The target is a DUF4265 domain-containing protein from a Candidatus Lokiarchaeota archaeon.

Target sequence: MNMEKIASHFNGKLYDRDAVKKWDLPDGIEERLDLDSYDYYFLSTSVEKQQQHGEKHIHFSIYPTRFNTVYLLQVETPTILPELLHNTLEILKNSNFDIITSTGFCTRENICYFGIFYSVPEEIEPGNILSQVKKLDNVDEAIIFRYSCEGCFKE

Starting nanobody, numbered sequentially along the chain: QVQLQESGGGLVQPGGSLRLSCIASGRTFSINEIGWFRQVPGKERTFVSGINTVSDSPYYVNSVKGRFTISRDRAKNTVYLQMNSLKPEDTAVYYCAALGANTKKIYWGQGTQVTVSS

Folding the sequences together gives this model.
């Protein structure tokens, strides 16, 4: 086992609105992001499917958020069953966390990952939800990652 | 940049114990995983144990399960590796390593020597 076994399989980064304004996005996209209404924007993507096997594009999603921290609950499972995803989402909902999005993929070895990105008003210890998720059927591993807005609103 | 400083290595007899410490400084808010690798001369570094800094969930390779315990003091930005029942095959340079969610870059410490010899 190496450090890669505990690393995130989903990419994400928080930006302040000043940084996003500098991206020079097409006018229609900038208007839809409503840059004056939110302090932070979370950019997410998944690890490229099937490794380097011919994937010619990368999907990015941009989500406004009011907080400078986003968490990722990453679950490893043999198969992403709808009931497993549903039960995992219910655990987060019962904790009153704001769910931003979820996504997933499977590798050639029938090892699958799904991630649920969520936000909280302030940094909160997530240990209780992790123990609940690990008790669900077909969970091989569950890990929580934190994304913070590094260097935001500085220069 | 994240800076890692290890301490606690030394010479012990088989069956003995050591506690390694790793103090993290710099941009530590971006660190999501921190742990230990070890290296025997002429071989590549191998993973020993790690801890998720959000949940404090520990991970171990099979050869050290039950003997080593990783833990963290959040207030001091310090990770510990308690090594019990040490064996001669545990002899190595132990490196603290940290991984951030955003960059996937591994930050390394300078290493601390652990020698288990009778």
């Amino acid at each position: 086992m190496n450090m890669e076994k505990i690393a995130s399989h989903f990419n994400g980064k928080l930006y302040d609105r000043d940084a996003v304004k500098k991206w020079d996005l097409p006018d229609g996209i900038e208007e839809r992001l409503d840059l004056d209404s939110y302090d932070y924007y979370f950019l997410s993507t998944s690890v490229e499917k099937q490794q380097q096997h011919g994937e010619k594009h990368i999907h990015f999603s941009i989500y406004p958020t009011r907080f400078n921290t986003v968490y990722l609950l990453q679950v490893e499972t043999p198969t992403i069953l709808p009931e497993l995803l549903h039960n995992t989402l219910e655990i987060l909902k019962n904790s009153n966390f704001d769910i931003i999005t979820s996504t997933g993929f499977c590798t050639r070895e029938n090892i699958c990952y799904f991630g649920i990105f969520y936000s909280v008003p302030e940094e909160i210890e997530p240990g209780n939800i992790l123990s609940q998720v690990k008790k669900l059927d077909n969970v091989d591993e569950a890990i929580i990652f934190r994304y913070s807005c590094e260097g935001c609103f500085k220069e | 940049q994240v800076q890692l400083q290890e301490s606690g290595g030394g010479l012990v007899q088989p069956g003995g114990s050591l506690r390694l410490s790793c103090i993290a400084s710099g941009r530590t808010f971006s660190i999501n995983e921190i742990g230990w690798f070890r290296q025997v001369p002429g071989k590549e570094r191998t993973f020993v144990s790690g801890i998720n800094t959000v949940s404090d969930s520990p991970y171990y390779v099979n050869s050290v399960k039950g003997r080593f315990t990783i833990s963290r003091d959040r207030a001091k930005n310090t990770v510990y590796l308690q090594m019990n029942s040490l064996k001669p095959e545990d002899t190595a340079v132990y490196y603290c390593a940290a991984l951030g969610a955003n960059t996937k870059k591994i930050y390394w410490g300078q290493g601390t020597q652990v020698t288990v010899s009778s």

All structures and effects on binding described here are computed predictions, not measurements.

## Step 1: positions 27, 29 and 102

The binder takes three changes: R to L at position 27, F to Y at 29 and N to L at 102. In CDR1, R27 forms a salt bridge with target E150, and F29 rests against that same glutamate. N102, in CDR3, only grazes the target. The variant is predicted to bind less favorably than the starting design, and no reliable pose emerges. Losing the salt bridge may contribute, but the three effects cannot be separated.

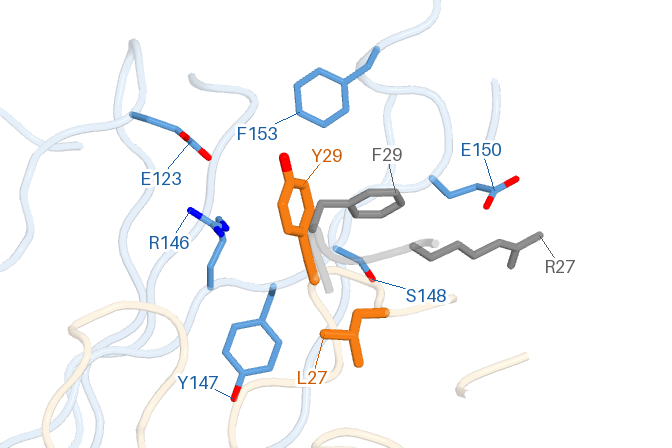
F29Y and R27L near target R146, E150 and F153, with old side chains gray, new ones orange and target residues blue. The close-ups each come from a single predicted structure, whose polar contacts are dashed; a bond that most other predictions lack is treated as absent in the text.

## Step 2: positions 29, 53 and 101

Returning to the start, we change F to T at position 29, T to S at 53 and A to L at 101. F29 lies against target E150, T53 in CDR2 brushes R146, and A101 in CDR3 sits on Y147. Predicted binding goes down. The model cannot place this binder with confidence, so there are no contacts to show which change is responsible.

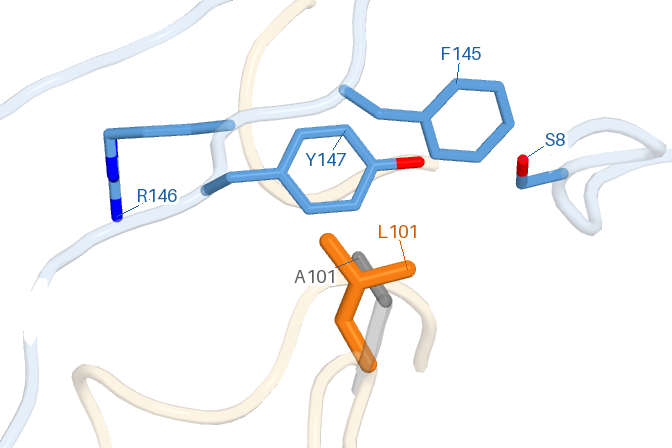
A101L beside target S8, F145, R146 and Y147.

## Step 3: position 54

Next is V to D at position 54 alone. This CDR2 valine nestles among target Y71, P126 and the strand residues I144, F145 and R146. The variant is predicted to underperform the starting design and has no dependable pose. Despite the nearby arginine, the patch is largely nonpolar, and burying a carboxylate there probably costs too much in lost hydration.

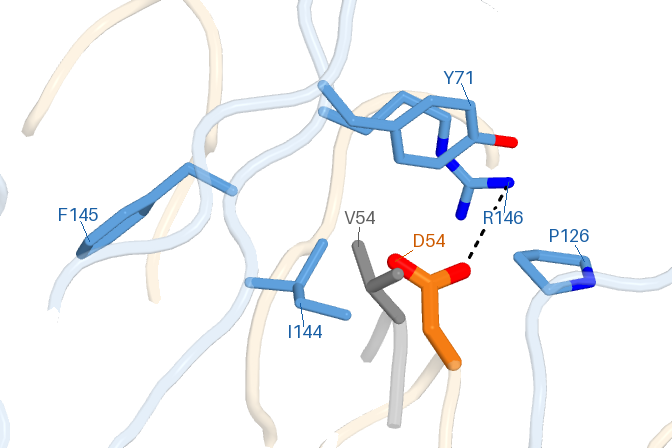
V54D among target Y71, P126, I144, F145 and R146.

## Step 4: positions 54, 103 and 105

Here V goes to G at position 54, T to S at 103 and K to P at 105. Only the valine, in its nonpolar patch, makes steady contact with the target. The modelled complex is less tight than the starting one, and its arrangement is uncertain. Glycine would leave the patch unfilled, though proline could also distort CDR3.

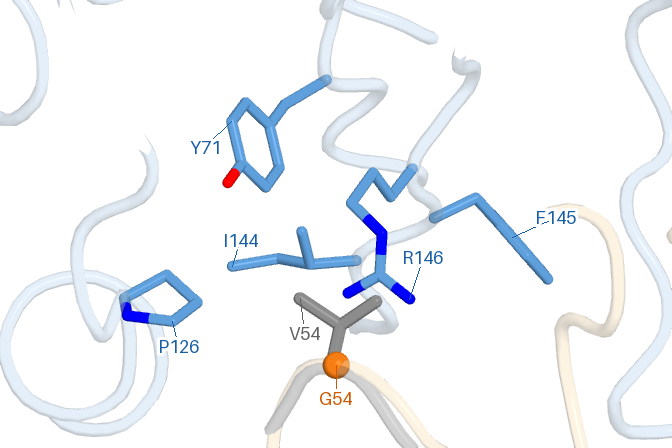
V54G laid onto the earlier design's pose, with target Y71, P126, I144, F145 and R146.

## Step 5: position 99

The change is L to K at position 99, where the CDR3 leucine leans on target M3 and A7. The computed result is about on par with the starting design, which we keep. Lysine only skims A7, and binder F29 loses its contact with E150. The leucine's packing therefore seems to contribute little here.

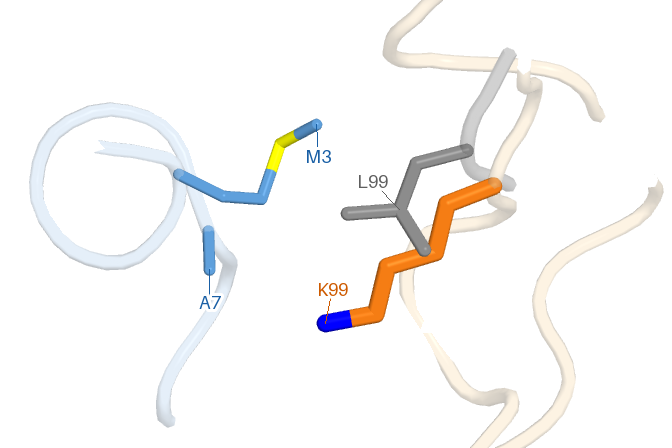
L99K next to target M3 and A7.

## Step 6: position 29

We change F to W at position 29, replacing the ring that lies against target E150. Predicted affinity rises, and this becomes the best design so far. W29 makes a backbone hydrogen bond to target R146, while binder Y59 stops packing against E141. The larger ring may settle CDR1 more favorably against the strand that carries R146.

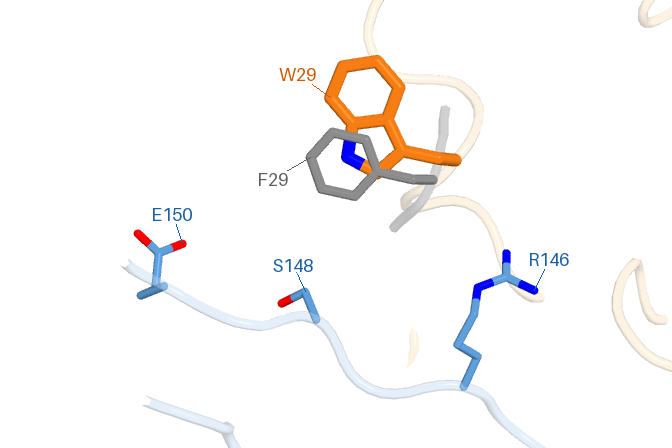
F29W near target R146, S148 and E150.

## Step 7: positions 32, 99 and 106

On the W29 design, N goes to I at position 32, L to R at 99 and I to T at 106. N32, in CDR1, touches target F145 and hydrogen-bonds to the backbone of R146. L99 contacts M3 and A7, and I106 also contacts M3. The variant is computed to bind far less favorably than the best design so far, with no trustworthy pose. It gives up a hydrogen-bonding side chain and two hydrophobic ones together, and any of these losses could matter.

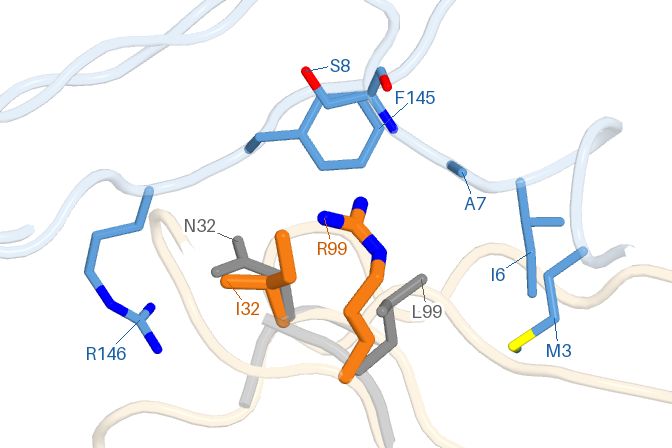
N32I and L99R laid onto the earlier design's pose, with target M3, A7, F145 and R146.

## Step 8: position 101

The change is A to T at position 101, whose methyl group meets target Y147. Binding is expected to go down. Yet T101 keeps that contact and hydrogen-bonds to the backbone of R146, and binder R27 gains a salt bridge with E150. Binder N102 trades its hydrogen bond to the G12 backbone for packing against K13. These contacts do not readily explain the decline.

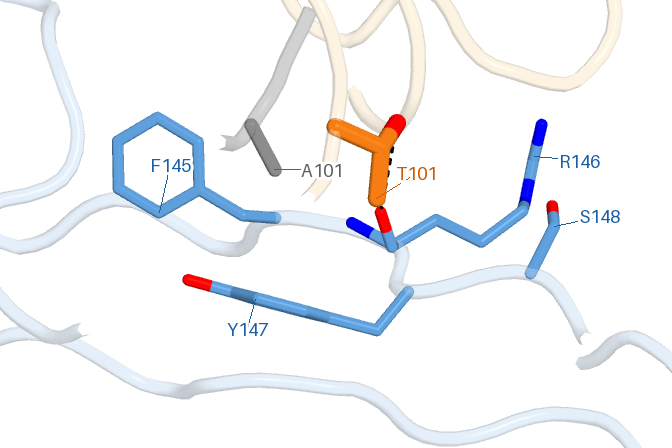
A101T beside target F145, R146, Y147 and S148.

## Step 9: position 101

Now we try A to Y at position 101, again replacing the alanine against target Y147. The prediction puts this variant far behind the best design so far, without a settled pose. A rigid aromatic ring probably cannot fit the space between CDR3 and the target strand.

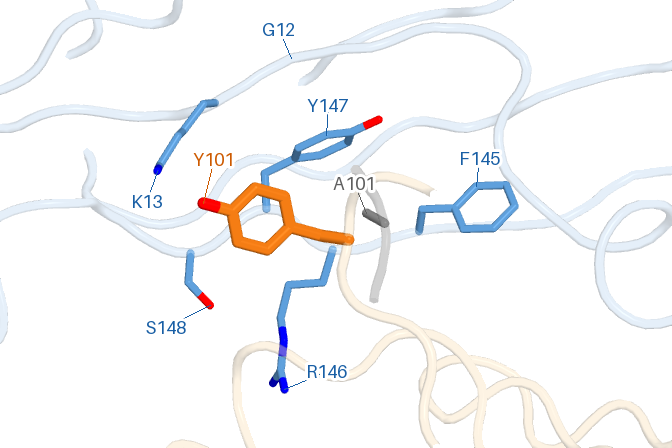
A101Y with target G12, K13, F145, R146 and Y147.

## Step 10: position 32

This step makes N to I at position 32 on its own, replacing the amide that touches target F145 and bonds to the R146 backbone. The complex is predicted to be much less tight, and the binder cannot be placed reliably. This change alone could thus account for step 7. The likely reason is that isoleucine's side chain cannot satisfy exposed backbone groups on the target.

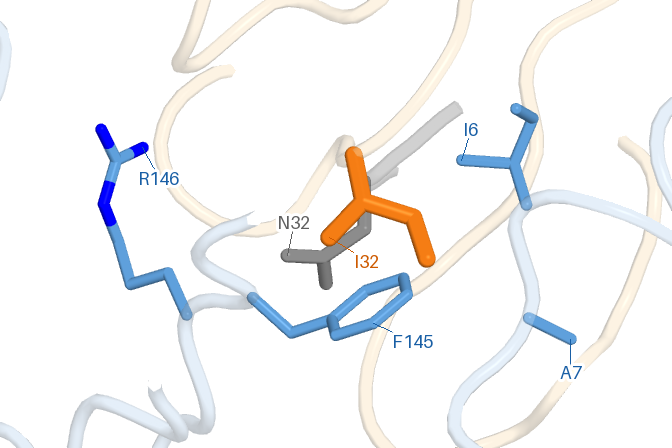
N32I near target I6, A7, F145 and R146.

## Step 11: positions 31, 55 and 59

The changes are I to E at position 31, S to P at 55 and Y to I at 59. I31 lightly touches target R146, S55 skirts P126 and L130, and Y59 covers I6 and I143. The binder is predicted to be far looser than the best design so far, and no convincing complex forms. Losing the tyrosine's broad surface or constraining CDR2 with proline could be responsible, but neither is isolated.

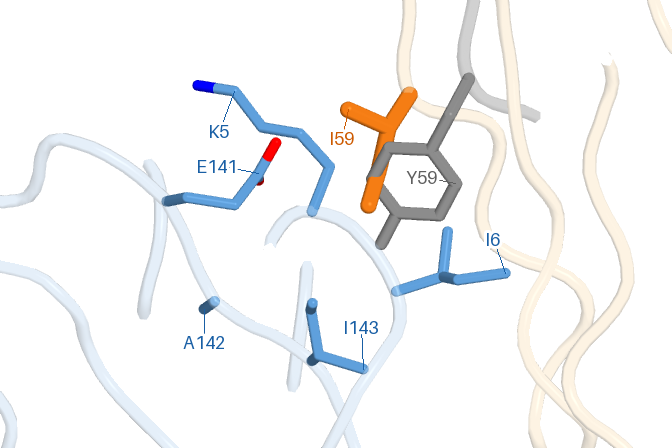
Y59I beside target K5, I6, E141 and I143.

## Step 12: position 33

We change E to L at position 33, where the CDR1 glutamate presses against target I6 and F145. Computed affinity rises sharply, and L33 joins W29 in the best design so far. The leucine keeps both contacts and adds M3 and A7. A charge with no evident partner has given way to a side chain that suits these hydrophobic neighbors, which probably both lowers the cost of shedding water and improves packing.

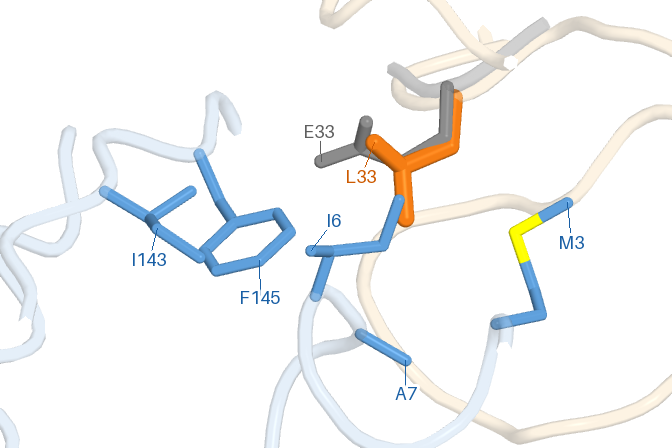
E33L among target M3, I6, A7, I143 and F145.

## Step 13: positions 32, 101 and 102

On that design, N goes to E at position 32, A to M at 101 and N to T at 102. N32 touches target F145 and bonds to the R146 backbone. A101 meets Y147 and makes a backbone hydrogen bond to S8, while N102 bonds to the G12 backbone. The variant is predicted to bind more favorably than the best design so far, so all three changes carry forward.

E32 hydrogen-bonds to the side chain and backbone of S8 while still touching F145. M101 spreads over S8, F145 and Y147, and T102 rests on K13. Binder K104 also gains a hydrogen bond to S8, although binder R74 now sits near the like-charged R146. The polar network around S8 may help, and flexible methionine may fit where branched or aromatic residues struggle, but the credit belongs to the set.

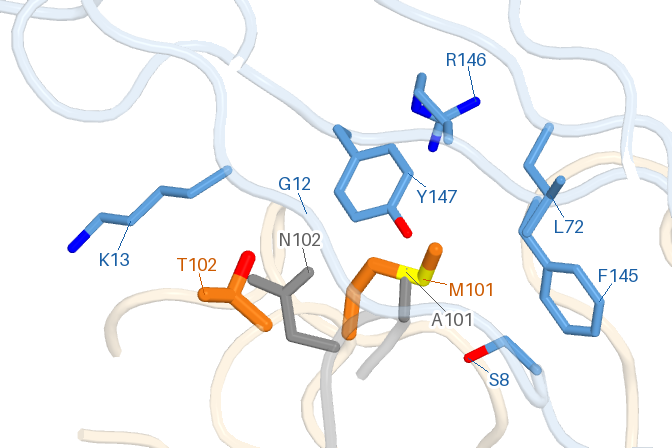
A101M and N102T with target S8, K13, F145 and Y147.

## Step 14: positions 32, 55 and 106

Here E goes to Y at position 32, S to D at 55 and I to L at 106. E32 is hydrogen-bonded to target S8, S55 lies at the fringe of P126 and L130, and I106 contacts M3. Predicted binding drops steeply from the best design so far. Y32 keeps the bond to the S8 backbone, but both it and binder K104 lose their bonds to the serine's side chain. D55 hardly reaches L130, and L106 only grazes M3. A thinner network at S8 and looser packing on M3 may together explain the drop.

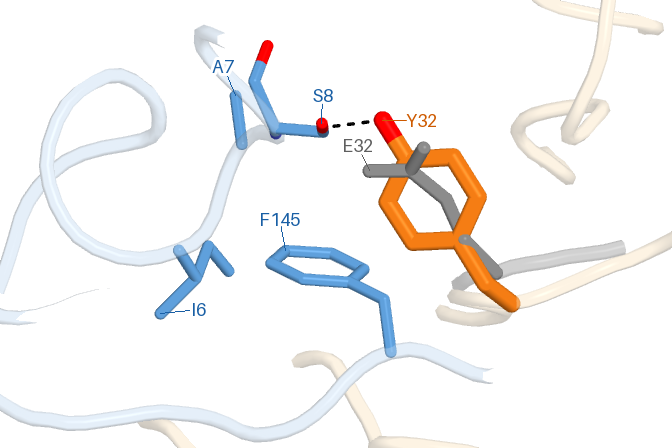
E32Y near target I6, A7, S8 and F145.

## Step 15: positions 27, 54 and 99

The changes are R to L at position 27, V to D at 54 and L to A at 99. R27 pairs with target E150, V54 sits against P126 and I144 through R146, and L99 touches A7. The variant is computed to fall well short of the best design so far and yields no credible pose. Aspartate at 54 was unfavorable alone in step 3, making it a likely contributor.

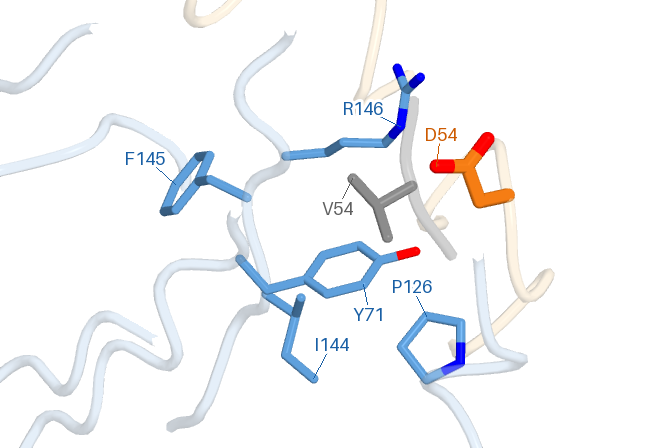
V54D with target Y71, P126, I144, F145 and R146.

## Step 16: position 102

We change T to V at position 102, swapping a hydroxyl for a methyl on the residue that rests against target K13. The modelled complex is much less tight than the best design so far. V102 makes a backbone hydrogen bond to N11 instead of packing on K13, and binder M101 gains contact with R146. The hydroxyl may suit this polar edge or help shape CDR3, but the contacts do not explain so large a loss.

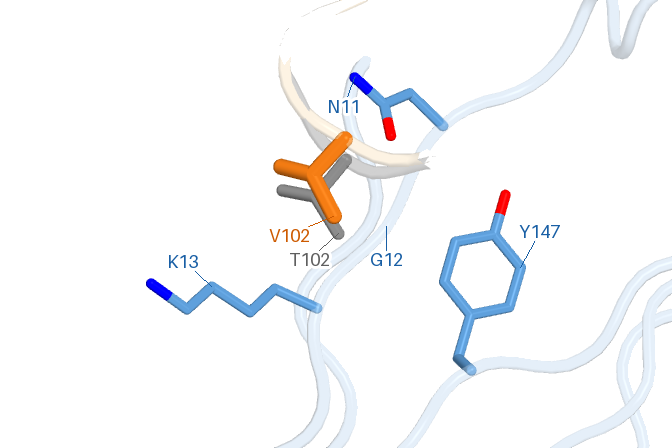
T102V beside target N11, G12, K13 and Y147.

## What this target wants

The best design overall comes from step 13 and carries F29W, N32E, E33L, A101M and N102T. It has a confidently modelled interface and is predicted to bind far better than the start.

Final sequence: QVQLQESGGGLVQPGGSLRLSCIASGRTWSIELIGWFRQVPGKERTFVSGINTVSDSPYYVNSVKGRFTISRDRAKNTVYLQMNSLKPEDTAVYYCAALGMTTKKIYWGQGTQVTVSS

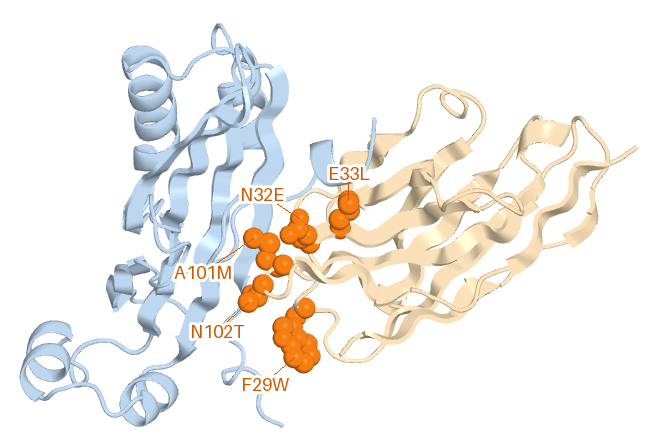
The whole final complex, with the target pale blue, the binder pale orange and side chains that differ from the start as orange spheres.

The predictions favor hydrophobic cover for the target's M3 and I6, supplied by binder L33, F37, F47, Y59 and I106. Leucine at 33 gives the largest gain from a single change. They also favor valine at 54 against P126 and the I144 to R146 strand, with binder N52 bonding to the I144 backbone. Tryptophan is preferred at 29, where it ends up against target F153, and R27 retains its salt bridge with E150.

Around target S8 and K13, the preference turns polar: a hydrogen-bonding side chain at 32, lysine at 104 and threonine at 102. Methionine at 101 lies across F145 and Y147, though it and E32 were only tried as part of one set. Position 99 tolerates lysine in the starting design.

The changes to avoid, on these predictions, are aspartate at 54, isoleucine at 32, tyrosine or threonine at 101, and valine at 102.